# Shaping a minibinder against a fish acylphosphatase

The starting design is a helical minibinder of 80 residues, modelled against acylphosphatase from Percomorphaceae.

Target: MKSFFMIQKRPRCGQLLSSGPHRMSDSDSAGRKLLSVDFEIFGHVQGVCFRMYTESEGLRRGLVGWVKNTCSGTVVGQVQGPAEKVEDMKVWLSKEGSPSSRITRASFTNQRNIDKLELSGFKTRF

Starting design: PEEEFREILRSPEIDFDRLEAWLERHGGEIHPALREFLREGVRQKDPELRRHYKRMLKVAAEDFENNPDTLREVFRRPSQ

Co-folded model of the target and the binder:
């Protein structure tokens, strides 16, 4: 759980008296913290089941997205879900990968807040 | 257990009942992420998703054949 709290510096929703003057609230709905990010992973990352382990990790973490091999020898894809989970997945993609892989660099682009998941499931694309 | 896994994956038509039985016997001996992936695959009712898992496993079998260390790493038990 993002027990707390605030990935951003926001004034707290103040009080029971908020019916009076306008106040900015720090309360956010859980749905507002969804992120989307694209990735490209470089190194010895093809022929080592990287896509299968990525799909499995995405599903296990409750994320949606896709992953594929490129003709340039990299692995690319997209991850969407709760911001905390997406950040954890980025760490896994950067530091761990499949057991036999060797990751030399990870690139993350087009990171953005989304209101709703734009994909269903987490699948390898061929 | 490794050889039986290879035999299951080499079949032109992967027998998901045989895979499920193998997983029940040997699931604790393999990498957790692969174990969960296989469990999800054998539980699929949707024919399209089942075909997806079948294709994924065929690709994995090619990787195991072309890079034997990938299969060895499946059976290297993490501390968890």

The binder's third helix lies against the target helix carrying Met52, Tyr53, Glu55 and Ser56. Its fourth helix runs from the target's Thr124 and Phe126, past Met52, to the loop from Gly47 to Cys49, while its fifth reaches target Val48 and Pro99. All structures and outcomes here are computed, and none is a laboratory measurement.

Each round tests substitutions in the parent sequence, the best design so far, and is judged against it.

## Round 1: Y53T

The binder's Tyr53, in helix 4, only grazes target Glu55 and Leu59. What does Y53T do?

Prediction: It is expected to hurt. Threonine makes no lasting contact, and although binder Thr70 gains target Cys49, binder Phe37 and Ala60 lose target Ser56 and Met52. The ring may support neighbouring side chains.

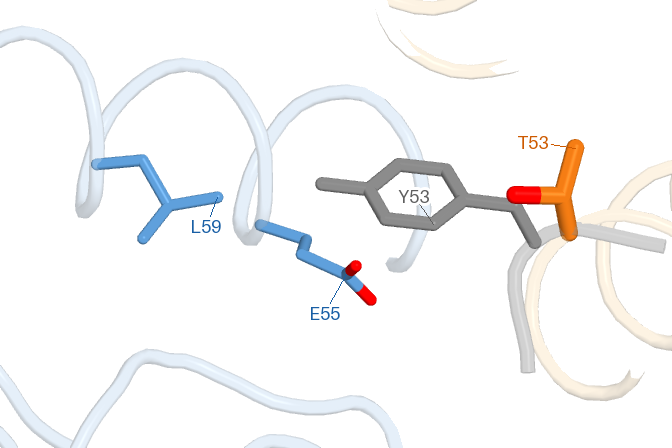
Y53T near target Glu55 and Leu59, with the old side chain gray, the new one orange and target residues blue. These views use one predicted model apiece and draw its polar contacts as dashes; the text counts only contacts that most of the models share.

## Round 2: H31F

The binder's loop residue His31 rests on target Tyr53 and Pro99. How does H31F fare?

Prediction: Predicted affinity decreases. Phenylalanine touches the same two residues, so the contacts leave the loss unexplained.

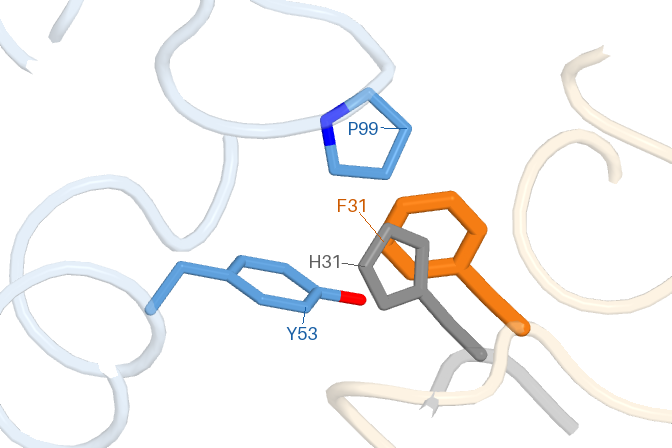
H31F beside target Tyr53 and Pro99.

## Round 3: L34M

In binder helix 3, Leu34 sits against target Met52 and Tyr53. What follows from L34M?

Prediction: The predicted effect is positive, and L34M enters the parent sequence. Methionine keeps target Met52 and makes a backbone hydrogen bond to target Tyr53. The pose shifts: binder Val59 gains target Arg51 and Thr124, and binder Glu62 forms a salt bridge with that arginine, while binder His52 and Arg55 give up some packing. A flexible, unbranched side chain may let the helices settle differently.

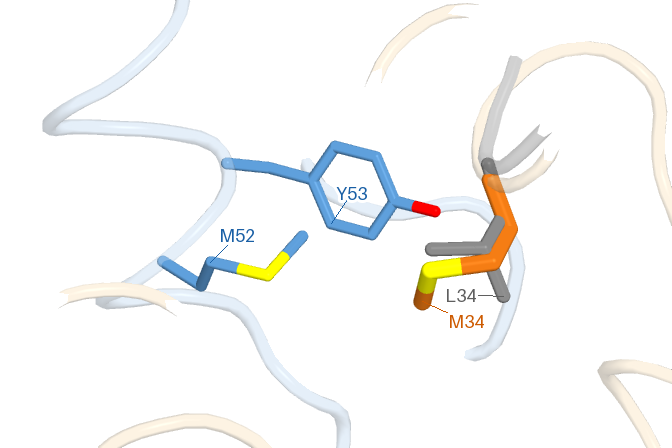
L34M with target Met52 and Tyr53, the old binder laid onto the new pose.

## Round 4: H52W

His52, in binder helix 4, now hydrogen-bonds to the backbone of target Phe122. What is the effect of H52W?

Prediction: It is predicted to weaken binding greatly. Tryptophan trades that bond for packing on target Ser56 and Leu59, and the binder moves, its Met34 losing target Met52. The larger ring probably cannot fit the previous arrangement.

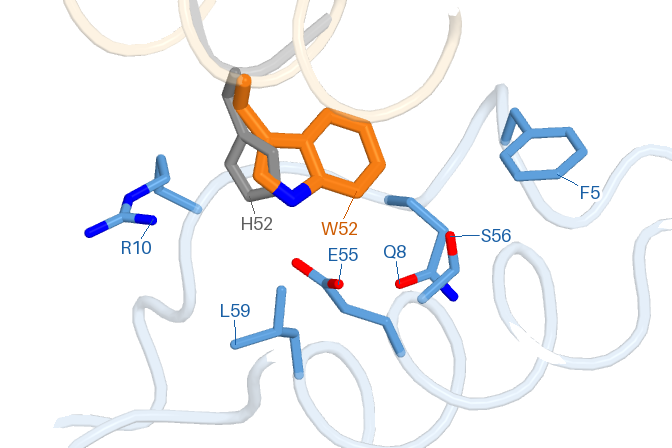
H52W with target residues including Glu55, Ser56 and Leu59, the old binder laid onto the new pose.

## Round 5: F64V

Binder Phe64, in helix 4, leans on target Cys49. What happens with F64V?

Prediction: Predicted affinity is about unchanged, and the parent sequence stays. Valine has no steady partner and a few contacts elsewhere disappear, which suggests that the ring's contact with the cysteine is dispensable.

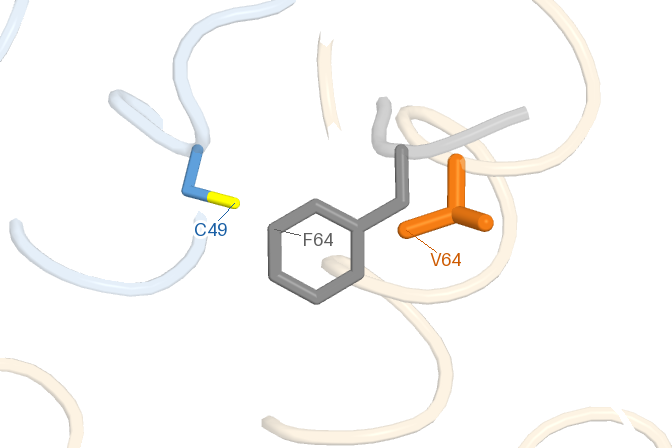
F64V beside target Cys49.

## Round 6: F64Y

F64Y adds a hydroxyl to the same binder ring at target Cys49. How does it compare?

Prediction: The predicted effect is strongly negative. Tyrosine still touches the cysteine, but the pose changes, breaking the hydrogen bonds of binder Met34 and His52. A polar group may be hard to accommodate here.

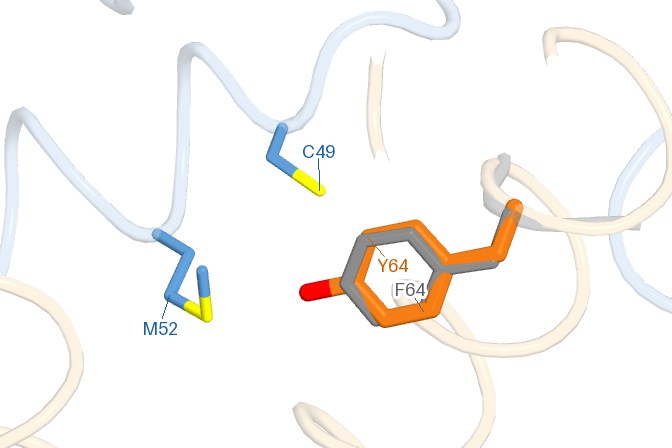
F64Y with target Cys49 and Met52, the old binder laid onto the new pose.

## Round 7: M56R and E73Y

Met56, in binder helix 4, lies against target Glu55 and Ser56, while Glu73, in helix 5, just brushes target Ser100. What do M56R and E73Y do together?

Prediction: The pair is expected to hurt badly. The model cannot place the binder reliably, and this round alone cannot apportion the blame.

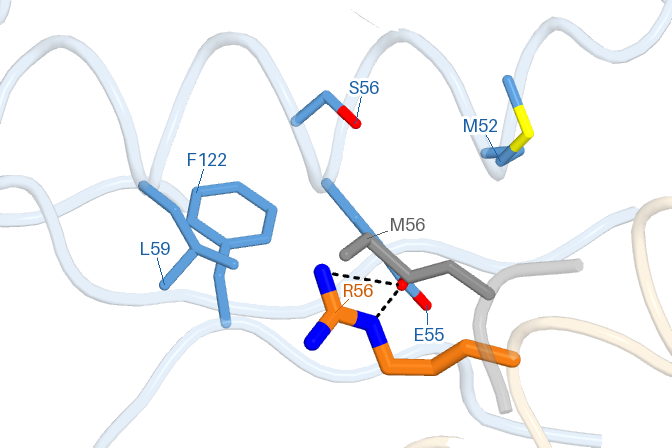
M56R among target Met52, Glu55, Ser56, Leu59 and Phe122.

## Round 8: N67L

Asn67, in a binder loop, touches target Gly47. What does N67L bring?

Prediction: Predicted affinity decreases sharply, and the binder's placement becomes uncertain. Glycine offers mostly backbone, which may suit a short polar neighbour better than a branched hydrocarbon.

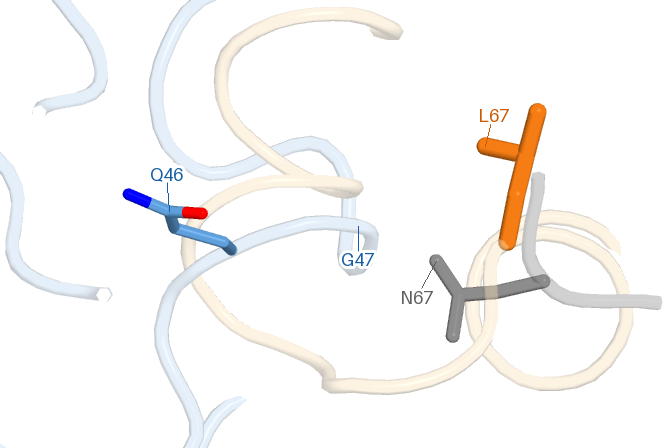
N67L near target Gln46 and Gly47, the variant laid onto the earlier pose.

## Round 9: M56R

Binder Met56 contacts target Glu55 and Ser56. How does M56R fare alone?

Prediction: It is predicted to weaken binding severely, again without a dependable pose, so it could by itself account for round 7. Despite the nearby glutamate, a bulky charged group probably fits poorly between these helices.

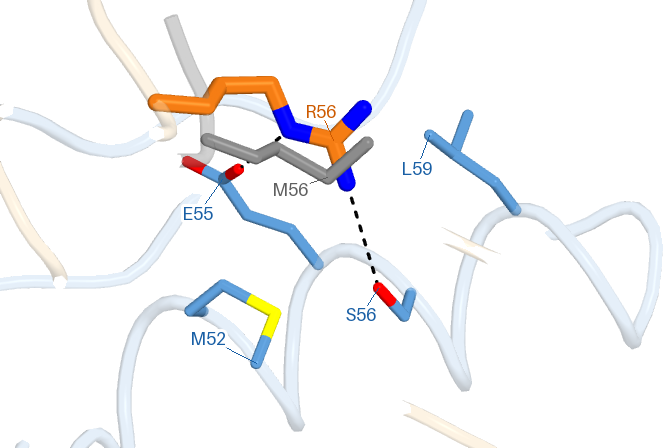
M56R with target Met52, Glu55, Ser56 and Leu59.

## Round 10: H52F

Binder His52 bonds to the backbone of target Phe122. What comes of H52F?

Prediction: The predicted effect is heavily negative, and no convincing arrangement emerges. Phenylalanine's ring cannot make that hydrogen bond, so the site seems to need more than a similar shape.

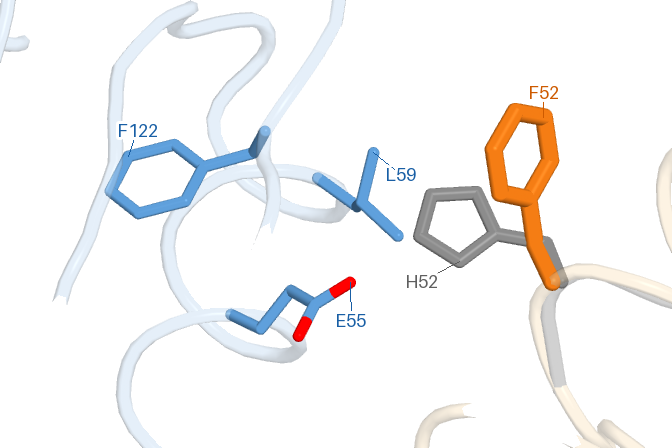
H52F with target Glu55, Leu59 and Phe122, the variant laid onto the earlier pose.

## Round 11: E40D

Glu40, in binder helix 3, forms a salt bridge with target Arg60. What does the shorter acid of E40D do?

Prediction: It is expected to hurt considerably. Aspartate keeps the charge but holds no target contact, probably because it falls one methylene short.

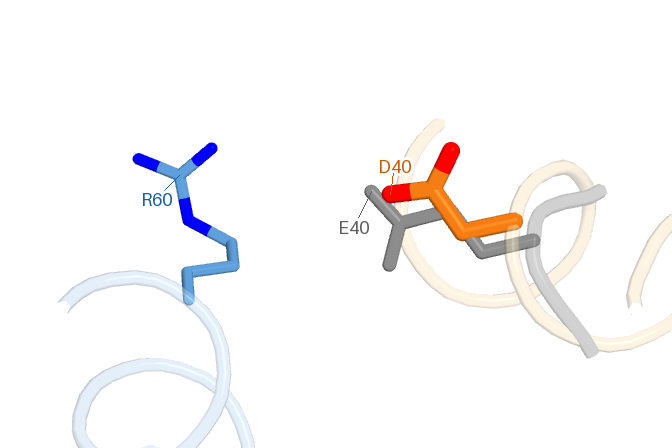
E40D opposite target Arg60.

## Round 12: H52N

H52N puts a small amide where binder His52 meets the backbone of target Phe122. What results?

Prediction: Predicted affinity decreases. Asparagine can form hydrogen bonds but finds no stable target partner, apparently lacking the reach.

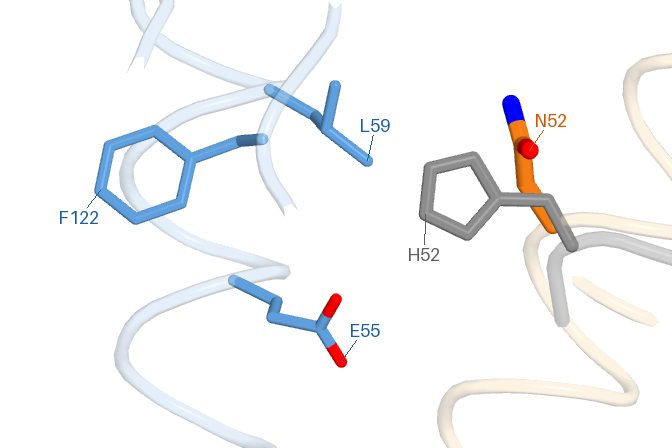
H52N near target Glu55, Leu59 and Phe122.

## Round 13: F64Q

Binder Phe64 rests on target Cys49. How does F64Q change things?

Prediction: It is predicted to weaken binding greatly, leaving the pose in doubt. Since valine is tolerated while tyrosine and glutamine are not, the position seems to need a nonpolar side chain.

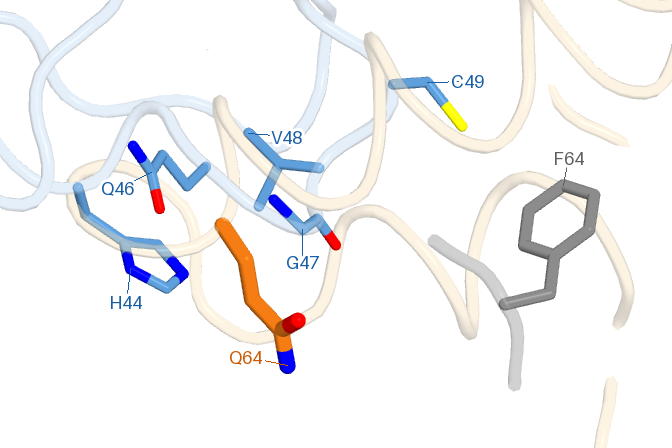
F64Q near target Gly47, Val48 and Cys49, the variant laid onto the earlier pose.

## Round 14: A33I and F37V

In binder helix 3, Ala33 touches target Tyr53, and Phe37 covers target Met52 and Ser56. What follows from A33I with F37V?

Prediction: The predicted effect is strongly negative. Isoleucine keeps the tyrosine, but valine reaches only the methionine, and binder Met34 loses its backbone hydrogen bond. Lost coverage or two beta-branched residues in a helix could be responsible, but neither substitution is tested alone.

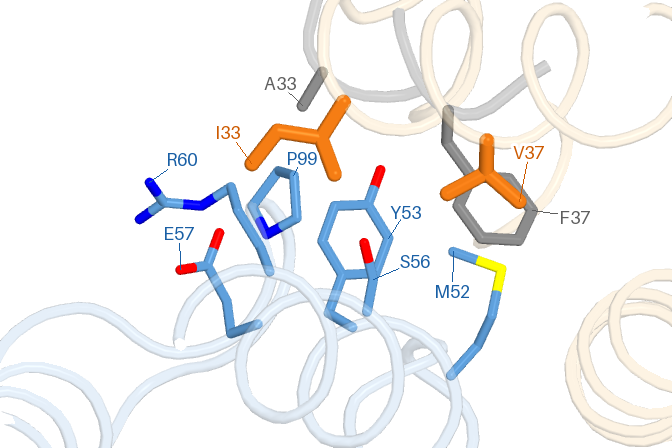
A33I and F37V with target residues including Met52, Tyr53 and Ser56.

## Round 15: H52Q

H52Q places a longer amide where binder His52 bonds to the backbone of target Phe122. What is the outcome?

Prediction: Predicted affinity increases greatly, and H52Q joins the parent sequence. Glutamine retains that bond, adds another to target Glu55, and packs against both Glu55 and target Leu59. It appears to combine the reach asparagine lacks with a slender polar tip that the rings cannot match.

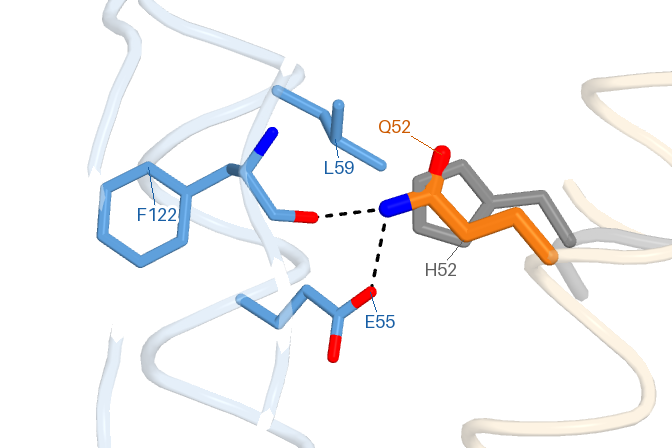
H52Q with target Glu55, Leu59 and Phe122.

## Round 16: M34W and E40W

Binder Met34 touches target Met52 and makes a backbone hydrogen bond to target Tyr53, while binder Glu40 pairs with target Arg60. What do M34W and E40W do?

Prediction: Together they are expected to hurt badly. Binder Trp34 keeps those contacts and adds packing on target Cys49 and Tyr53, but binder Trp40 finds no partner, and binder Ala33 loses the tyrosine. Crowding, the missing salt bridge, or both may be the cause.

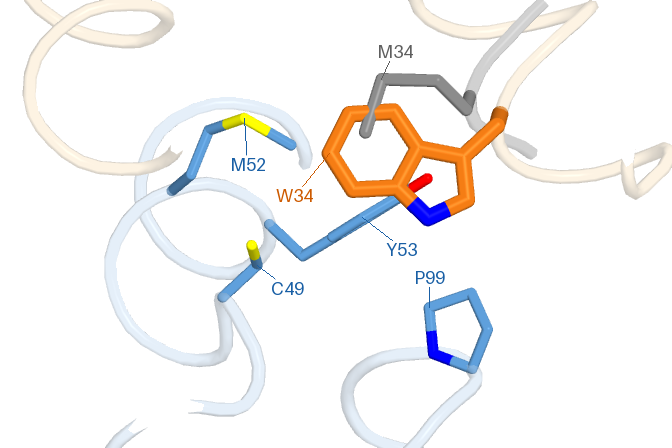
M34W among target Cys49, Met52, Tyr53 and Pro99.

## Round 17: E40R and V74H

Binder Glu40 is salt-bridged to target Arg60, whereas Val74, in binder helix 5, has no regular target contact. How do E40R and V74H fare?

Prediction: The pair is predicted to strengthen binding, and both substitutions are carried forward. Binder Arg40 hydrogen-bonds to target Ser56, and binder His74 to target Tyr53. These bonds plausibly outweigh the lost salt bridge, though neither substitution can be credited separately.

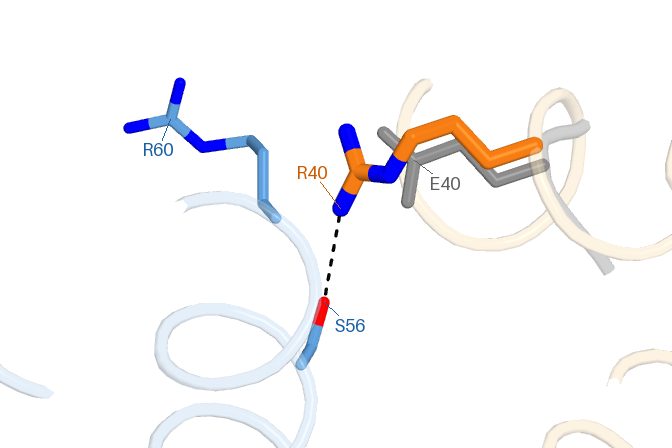
E40R with target Ser56 and Arg60.

## Round 18: A60W and D63A

In binder helix 4, Ala60 sits against target Met52. Binder Asp63 touches target Gly47 and Cys49, hydrogen-bonds to the cysteine's backbone and forms a salt bridge with target Arg51. What happens with A60W and D63A?

Prediction: Predicted affinity decreases steeply, with no trustworthy pose. Tryptophan may crowd a tight spot, and alanine cannot make the aspartate's polar bonds, so either could explain the loss.

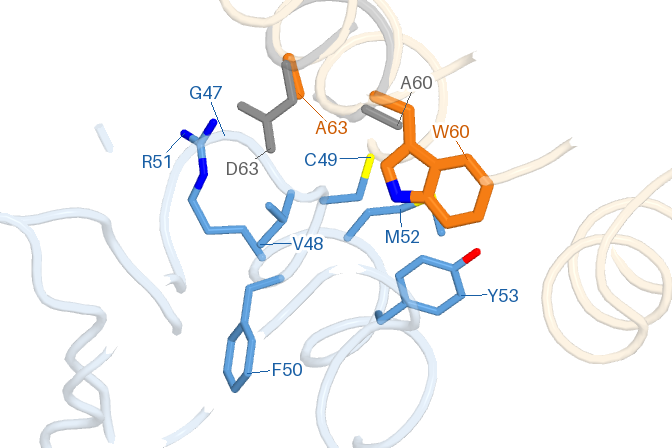
A60W and D63A with target Gly47 through Tyr53, the variant laid onto the earlier pose.

## Round 19: N67Q and H74R

Binder Asn67 touches target Gly47, and binder His74 hydrogen-bonds to target Tyr53. What is the effect of N67Q with H74R?

Prediction: The predicted effect is strongly negative. Glutamine still meets the glycine, while arginine lies on target Cys49 instead of bonding to the tyrosine. That lost bond may matter, but the longer amide could also contribute.

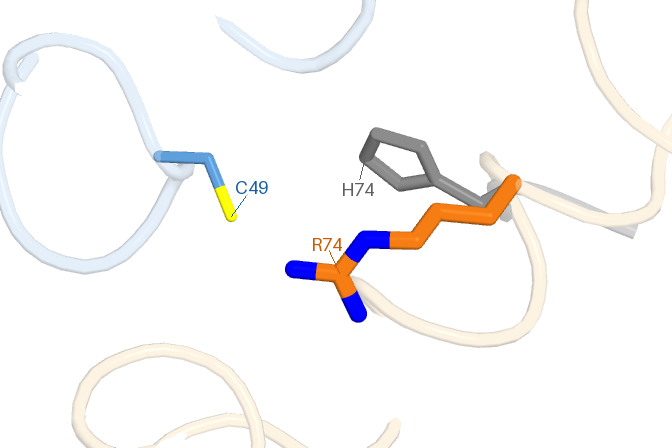
H74R beside target Cys49, the old binder laid onto the new pose.

## The resulting design

The best design is that of round 17, carrying L34M, E40R, H52Q and V74H. Its interface is modelled with confidence, and its predicted affinity is far above that of the starting design.

Final design: PEEEFREILRSPEIDFDRLEAWLERHGGEIHPAMREFLRRGVRQKDPELRRQYKRMLKVAAEDFENNPDTLREHFRRPSQ

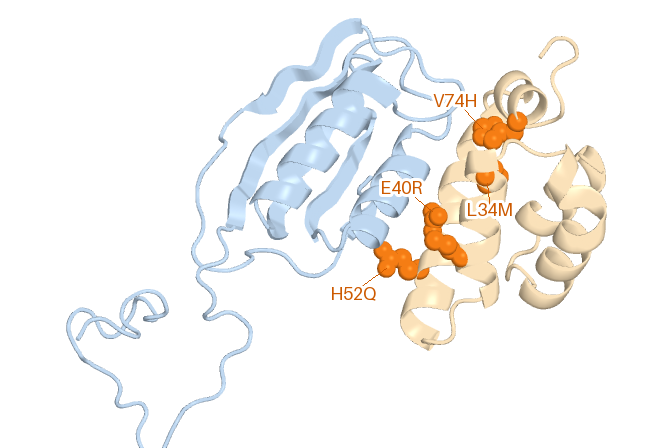
The final complex, with the target pale blue, the binder pale orange and side chains that differ from the start as orange spheres.

## What this target wants

The predictions favor a nonpolar centre around target Met52, supplied by a flexible methionine at binder position 34 along with Phe37 and the small Ala60. Binder Met56 lies further along the same target helix, and binder Val59 covers target Arg51, Thr124 and Phe126. Binder position 64 accepts phenylalanine or valine, but neither polar replacement tried.

Around this centre, they favor polar side chains of the right length. The clearest case is glutamine at binder position 52, linking target Glu55 to the backbone of target Phe122. Binder Arg40 and His74, supported only as a pair, bond to the hydroxyl-bearing target residues Ser56 and Tyr53. Binder Asp63 anchors the target's Cys49 backbone and Arg51, although its role is never tested alone.

On the binder, the predictions argue against large hydrophobic rings or asparagine at 52, arginine at 56, aspartate at 40, phenylalanine at 31 and leucine at 67. They also favor keeping binder Tyr53 over threonine, even though it hardly meets the target.